Researcher: The target is a nucleotidyl transferase AbiEii/AbiGii toxin family protein from Microbacteriaceae.

Target sequence: MIEGLRDLVSRLRGIGQPSRIQIVGGAAIALTLNEHRSATADIDGPVSPPGVVLALAEQIASERNWRSDWLNDAAAQFVPSGYGRSAGWLTIYDADGVTVQVADAETLLAMKVFAAQKRGRRELEDLEVLIPAIGLTTVDEVEELFESFYPGDELTPRTASIIQAVLNLHSPKPPAPPRPDLGQ

Starting minibinder sequence: SGFARRAARKTDGELRRDQAAYSALLQHLLTSPKVGEPETQQQIASIRRKLAIVQADRDRLAREGQ

Predicted complex (target, then binder):
């Protein structure tokens, strides 16, 4: 994951193209909140310009015998924007017009809740990391945060029950996020 | 719902800000090219319920303040 991202950044700088890579989902959690999280299969999020960034990422994949979509923008359409609170980003690399950002914990929680209501499963495991990291203590607080990003949506009773179960088992703690080294 | 509980504790100023924000989002969704999609219709319905709650709380506060 880090190795491919370092290579991609190096190539983008080498062609002198201003670029932005925004990371969400499990890769963002692994990079900022839970270094013990299992390695994720992909890096997902908005990229700009998508043609150039995705083409270089695919070239890296071909050279290394990786999946062609090890870096992809499939989740870009689900990033909060335009309807409510905008996604928050932490910059982890910024050099020569190439920027790499990671969604902040509140944005990641809102996106995980949104995804959990559509799909379930693995997204719920990340709630156990995100809820304590933000310091939320009630389902009502989680619901309010979710609605701030997705004001046209509501927690389902199932999701609310799962959040309550997470809260019953965990105490909130603020994290100290590490910065990955993506080079110069 | 949790929204109704939270709204019941708000001041009239907070409720006015919420009403303005939800009304703007409702107008945005109603004019969207995606307005006919089921997810957009669900969002519209949710925002209308929230606006009804806000209005009811504003009406209550107006009666109590007079």
């Amino acid at each position: 994951m880090i190795e491919g991202l370092r290579d991609l950044v190096s190539r983008l700088r080498g062609i002198g193209q201003p670029s932005r890579i925004q990371i969400v989902g499990g890769a963002a959690i692994a990079l900022t909140l839970n270094e013990h999280r299992s390695a994720t299969a992909d890096i997902d999020g908005p990229v700009s310009p998508p043609g150039v960034v995705l083409a270089l990422a695919e070239q890296i994949a071909s050279e290394r015998n990786w999946r062609s979509d090890w870096l992809n923008d499939a989740a870009a359409q689900f990033v909060p924007s335009g309807y409510g609170r905008s996604a928050g980003w932490l910059t982890i690399y910024d050099a020569d017009g190439v920027t790499v950002q990671v969604a902040d914990a509140e944005t990641l929680l809102a996106m995980k809740v949104f995804a959990a209501q559509k799909r379930g499963r693995r997204e719920l495991e990340d709630l156990e990391v995100l809820i304590p990291a933000i310091g939320l203590t009630t389902v009502d607080e989680v619901e309010e945060l979710f609605e701030s990003f997705y004001p046209g949506d509501e927690l389902t009773p199932r999701t609310a029950s799962i959040i309550q179960a997470v809260l019953n088992l965990h105490s909130p703690k603020p994290p100290a996020p590490p910065r990955p080294d993506l080079g110069q | 719902s949790g929204f109704a509980r939270r709204a019941a504790r708000k001041t009239d100023g907070e409720l006015r800000r919420d009403q303005a924000a939800y009304s703007a989002l409702l107008q945005h969704l109603l004019t969207s090219p995606k307005v006919g999609e089921p997810e957009t219709q669900q969002q519209i319905a949710s925002i209308r319920r929230k606006l009804a709650i806000v209005q009811a709380d504003r009406d209550r506060l107006a009666r109590e303040g007079q």

Modeller: The structures, and every verdict on whether binding rises, falls or holds, are computed rather than measured.

Researcher: Arg5, in the binder's first helix, forms a salt bridge with the target's Asp140. What does R5K do?

Modeller: Predicted binding is weaker, so the starting sequence remains the working design. The variant cannot be placed reliably on the target. Lysine keeps the charge, so arginine's longer reach may be what matters.

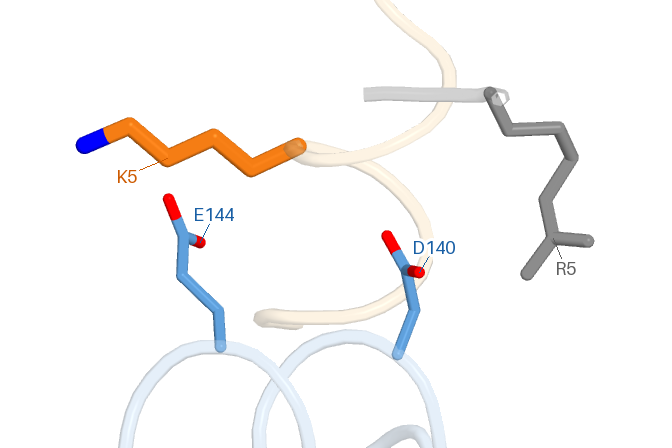
R5K overlaid on the earlier pose near target Asp140 and Glu144, with the old side chain gray, the new one orange and target residues blue. Dashes in these pictures mark polar contacts in a single prediction; only those that persist from model to model count as bonds in the text.

Researcher: Phe3, in the same helix, only grazes the target's Glu143 and Glu147. What about F3G?

Modeller: Computed binding goes down, and Phe3 stays. No dependable pose emerges. Removing the ring and adding a flexible glycine might loosen the helix.

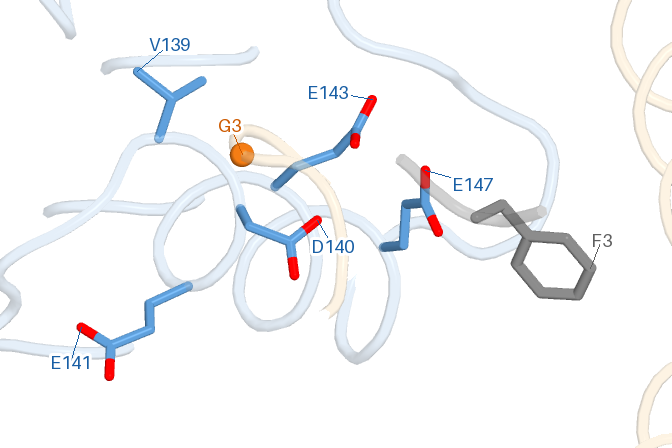
F3G overlaid on the earlier pose, with target Val139, Asp140, Glu141, Glu143 and Glu147.

Researcher: Ile47, in the binder's third helix, rests against the target's Gly152. How does I47V fare?

Modeller: It is expected to enhance affinity greatly, and this variant becomes the working design. Val47 only brushes the target's Pro151 and Gly152. Being one carbon smaller, it may let that loop settle against the binder without crowding.

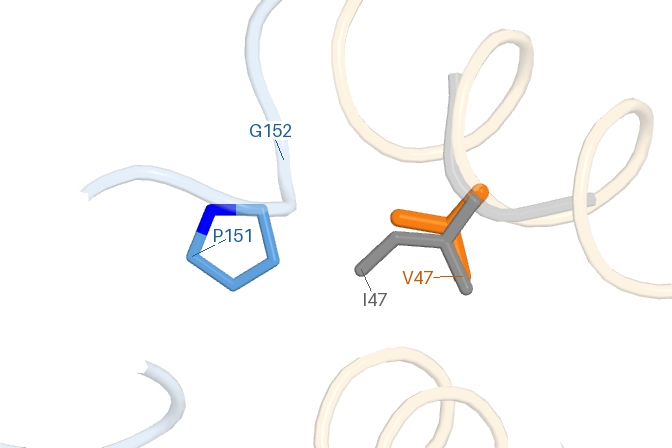
I47V beside target Pro151 and Gly152.

Researcher: Ala21, in the binder's second helix, has no lasting contact with the target. What happens with A21M?

Modeller: This variant is far less likely to bind, by the model, and is set aside. Its placement is uncertain, so there are no contacts to explain the drop.

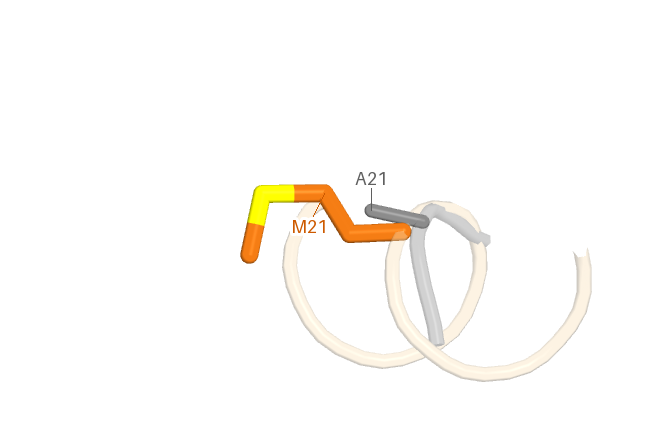
A21M overlaid on the earlier pose, with no target residue close enough to draw.

Researcher: Back at binder Phe3, with its light touch on target Glu143 and Glu147, what does F3M give?

Modeller: Much weaker predicted binding and no trustworthy pose, so Phe3 is retained. Neither glycine nor a flexible hydrophobic chain substitutes for it. The ring may help organize the binder, a role its slight target contacts would not reveal.

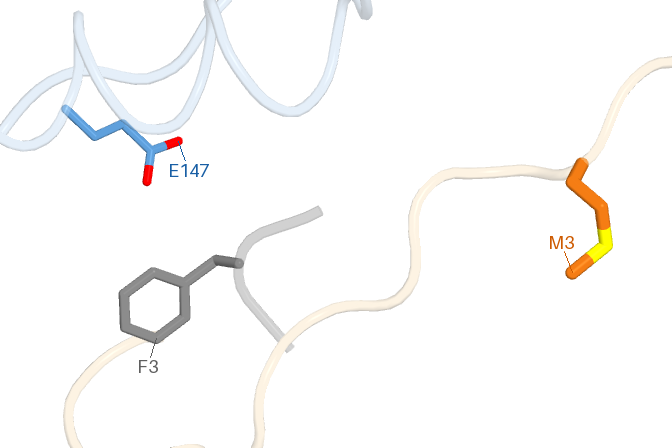
F3M overlaid on the earlier pose, with target Glu147.

Researcher: With Val47 in place, binder Arg5 still pairs with target Asp140. How does R5K fare in this setting?

Modeller: It is expected to reduce affinity, and Arg5 stays. Lys5 holds no consistent contact with the target, which supports the idea that this salt bridge needs arginine's length or its broad guanidinium group.

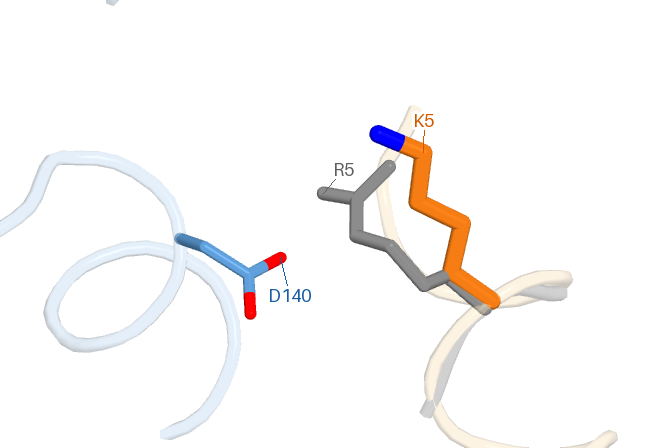
R5K beside target Asp140.

Researcher: Arg17, in the binder's second helix, makes no regular contact with the target. What about R17K?

Modeller: Computed binding is about the same, and the working design keeps Arg17. Lys17 does not engage the target either, so swapping one positive side chain for another probably matters little here.

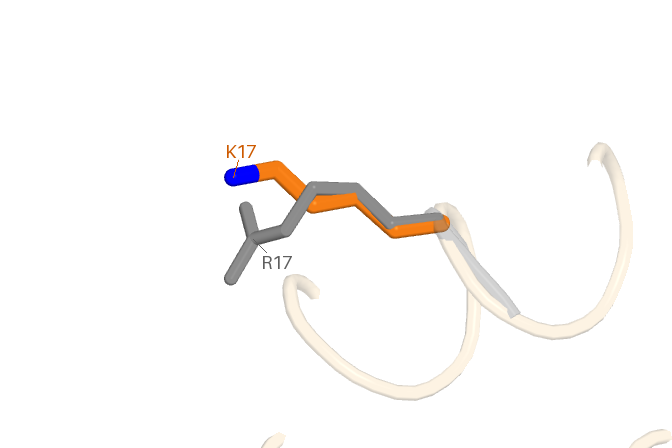
R17K, with no target residue near enough to show.

Researcher: Glu39, in the binder's third helix, forms a salt bridge with the target's Lys118. What does E39Y do?

Modeller: Predicted binding is stronger, and Tyr39 joins Val47 in the working design. The tyrosine lies against target Lys118 and Asp153 and hydrogen bonds to Asp153. A broad ring with a polar tip seems to be worth more here than the charge pair it replaces.

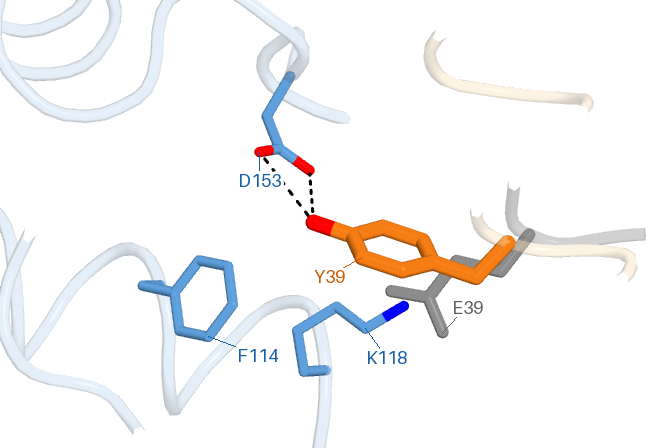
E39Y among target Phe114, Lys118 and Asp153.

Researcher: Arg6, in the binder's first helix, forms salt bridges with target Asp140, Glu143 and Glu147, and lies against Asp140 and Glu144. What follows from R6K?

Modeller: Computed binding falls sharply, so Arg6 stays. Lys6 still touches target Glu144, but the salt bridges are gone. Arginine can share its hydrogen bonds among several carboxylates, which lysine's compact amino group apparently cannot match on this acidic helix.

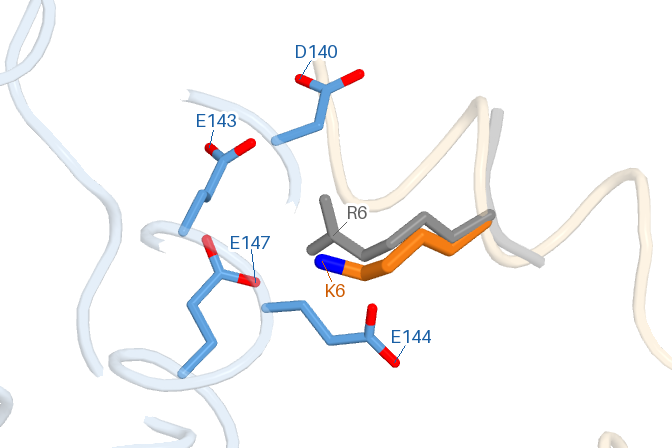
R6K facing target Asp140, Glu143, Glu144 and Glu147.

Researcher: Binder Ala21 still has no stable partner on the target. What does A21M do now that Tyr39 is present?

Modeller: Here it is expected to enhance affinity, and Met21 enters the working design. It nestles against target Tyr83 and Pro151, while binder Arg6 gains packing against target Glu143. Only E39Y separates this variant from the earlier A21M one, so the effect depends on context. Perhaps Tyr39 steadies a pose in which methionine can reach this hydrophobic patch.

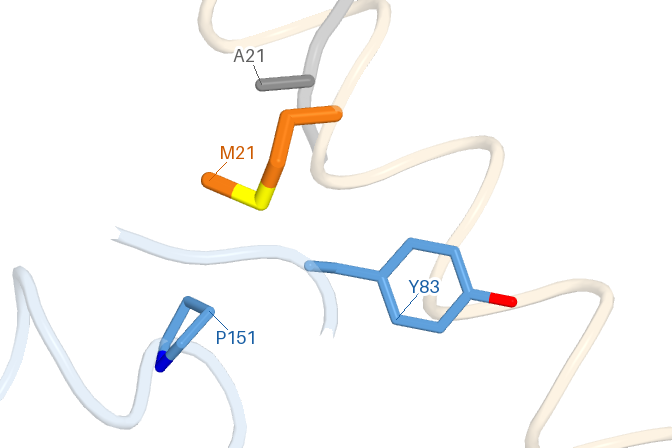
A21M beside target Tyr83 and Pro151.

Researcher: Ser46, in the binder's third helix, touches the target's Glu154 and hydrogen bonds to it. How about S46H?

Modeller: By the model, that variant is much less likely to bind, and Ser46 is kept. No reliable pose is found. The rigid imidazole ring may be too bulky so close to the target's loop.

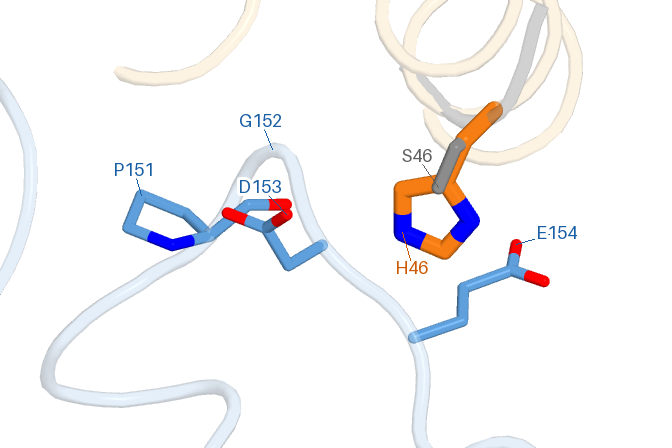
S46H overlaid on the earlier pose, with target Pro151, Gly152, Asp153 and Glu154.

Researcher: Leu25, in the binder's second helix, sits against target Tyr83 and Pro151. What is the effect of L25D?

Modeller: Predicted binding is far weaker, so Leu25 remains. The binder's position becomes uncertain. Aspartate probably removes hydrophobic packing while bringing a charge that is costly to bury against those rings.

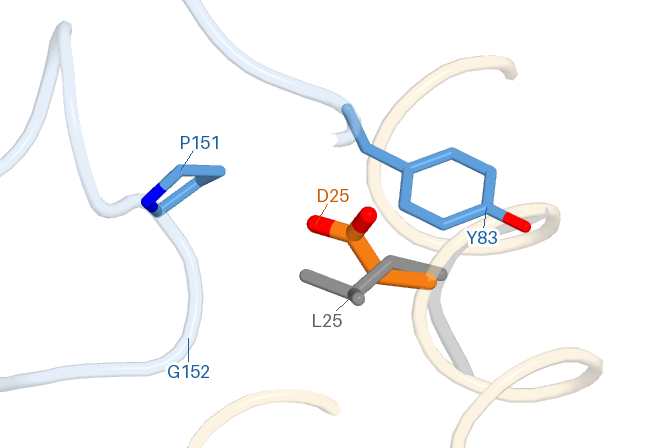
L25D overlaid on the earlier pose, with target Tyr83, Pro151 and Gly152.

Researcher: Returning to binder Ser46 and its hydrogen bond to target Glu154, what does S46N do?

Modeller: Computed binding is essentially unchanged, and the working design keeps serine. Asn46 still touches target Glu154 but hydrogen bonds to the backbone of target Gly152, while binder Gln43 loses its contact with that glycine. The gains and losses may cancel. A modest polar side chain seems to fit where histidine does not.

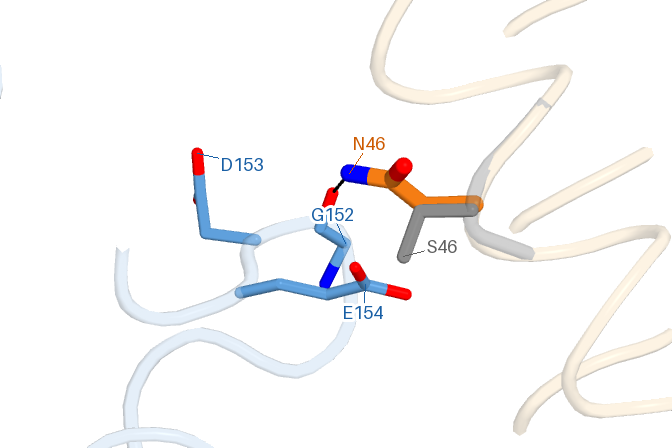
S46N beside target Gly152, Asp153 and Glu154.

Researcher: Lys50, in the binder's third helix, forms a salt bridge with target Glu147 and hydrogen bonds to the backbone of target Pro151 and Asp153. What about K50R?

Modeller: It is expected to reduce affinity greatly, and Lys50 stays. The binder shifts, leaving Arg50 without a steady partner. Binder Arg5 loses its salt bridge to target Asp140, and binder Arg6 and Tyr39 lose their packing against target Glu143 and Lys118, respectively. Lysine's small charged tip probably fits a cluster of oxygens that cannot accommodate the wider guanidinium.

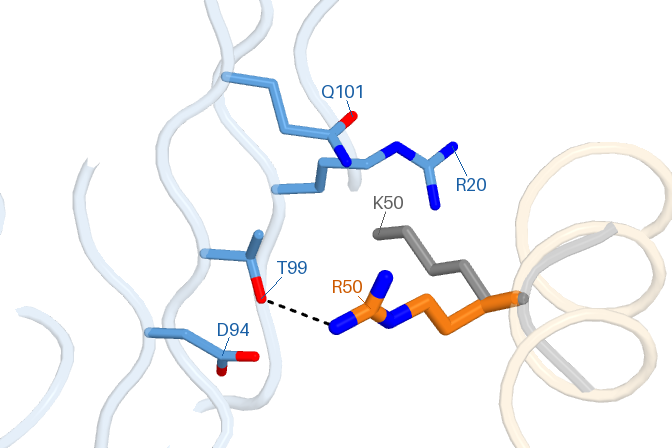
K50R with the old binder overlaid on the new pose, near target Arg20, Asp94, Thr99 and Gln101.

Researcher: Gly2, in the binder's first helix, just skims target Asp140 and Glu143. How does G2L turn out?

Modeller: Computed binding goes down, and the replacement is dropped. Leu2 presses against target Asp140, but binder Arg5 loses its salt bridge there and binder Arg6 its packing against target Glu143. The added bulk seems to get in the arginines' way.

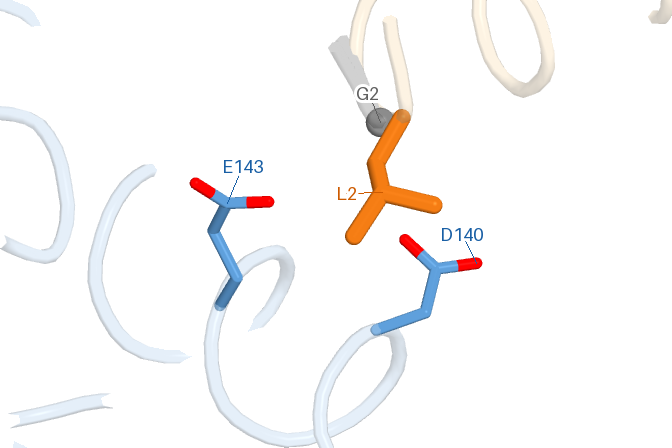
G2L beside target Asp140 and Glu143.

Researcher: Which design comes out best overall?

Modeller: The one carrying I47V, E39Y and A21M. Its predicted binding is far stronger than that of the starting design, and its interface is modelled with confidence.

Final sequence: SGFARRAARKTDGELRRDQAMYSALLQHLLTSPKVGEPYTQQQIASVRRKLAIVQADRDRLAREGQ

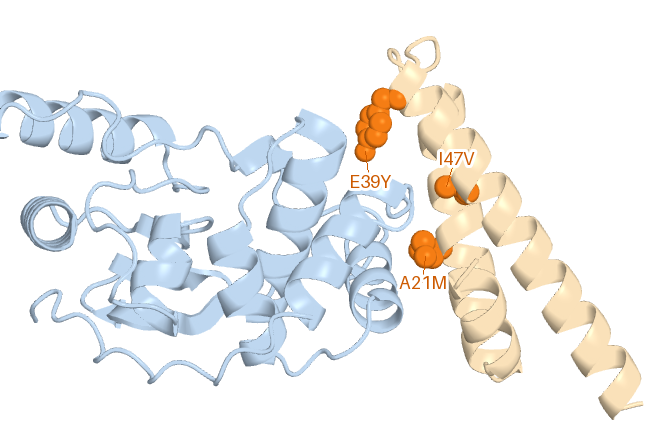
The whole final complex, with the target pale blue, the binder pale orange and the side chains from A21M, E39Y and I47V as orange spheres.

Researcher: What does this target want from a binder?

Modeller: Against the target's acidic helix, from Asp140 to Glu147, the predictions favor positive side chains of particular shapes. Binder positions 5 and 6 call for arginine, while position 50 calls for lysine, which also reaches the backbone of the adjoining loop.

Over target Tyr83 and Pro151, they favor a largely hydrophobic face, built from binder Leu25 and its neighbors Tyr22, Ala24 and His28, plus Met21 once Tyr39 is present. Along the target loop from Gly152 to Glu154, they favor tyrosine at binder position 39, serine or asparagine at 46, and valine over isoleucine at 47. Binder Gln43 and Arg49 also contact this loop, though no variant tests them.

The predictions argue against swapping arginine and lysine at the charged anchors, putting aspartate at binder position 25, adding bulk such as leucine at 2 or histidine at 46, and giving up the binder's Phe3 ring, however slight its contacts look.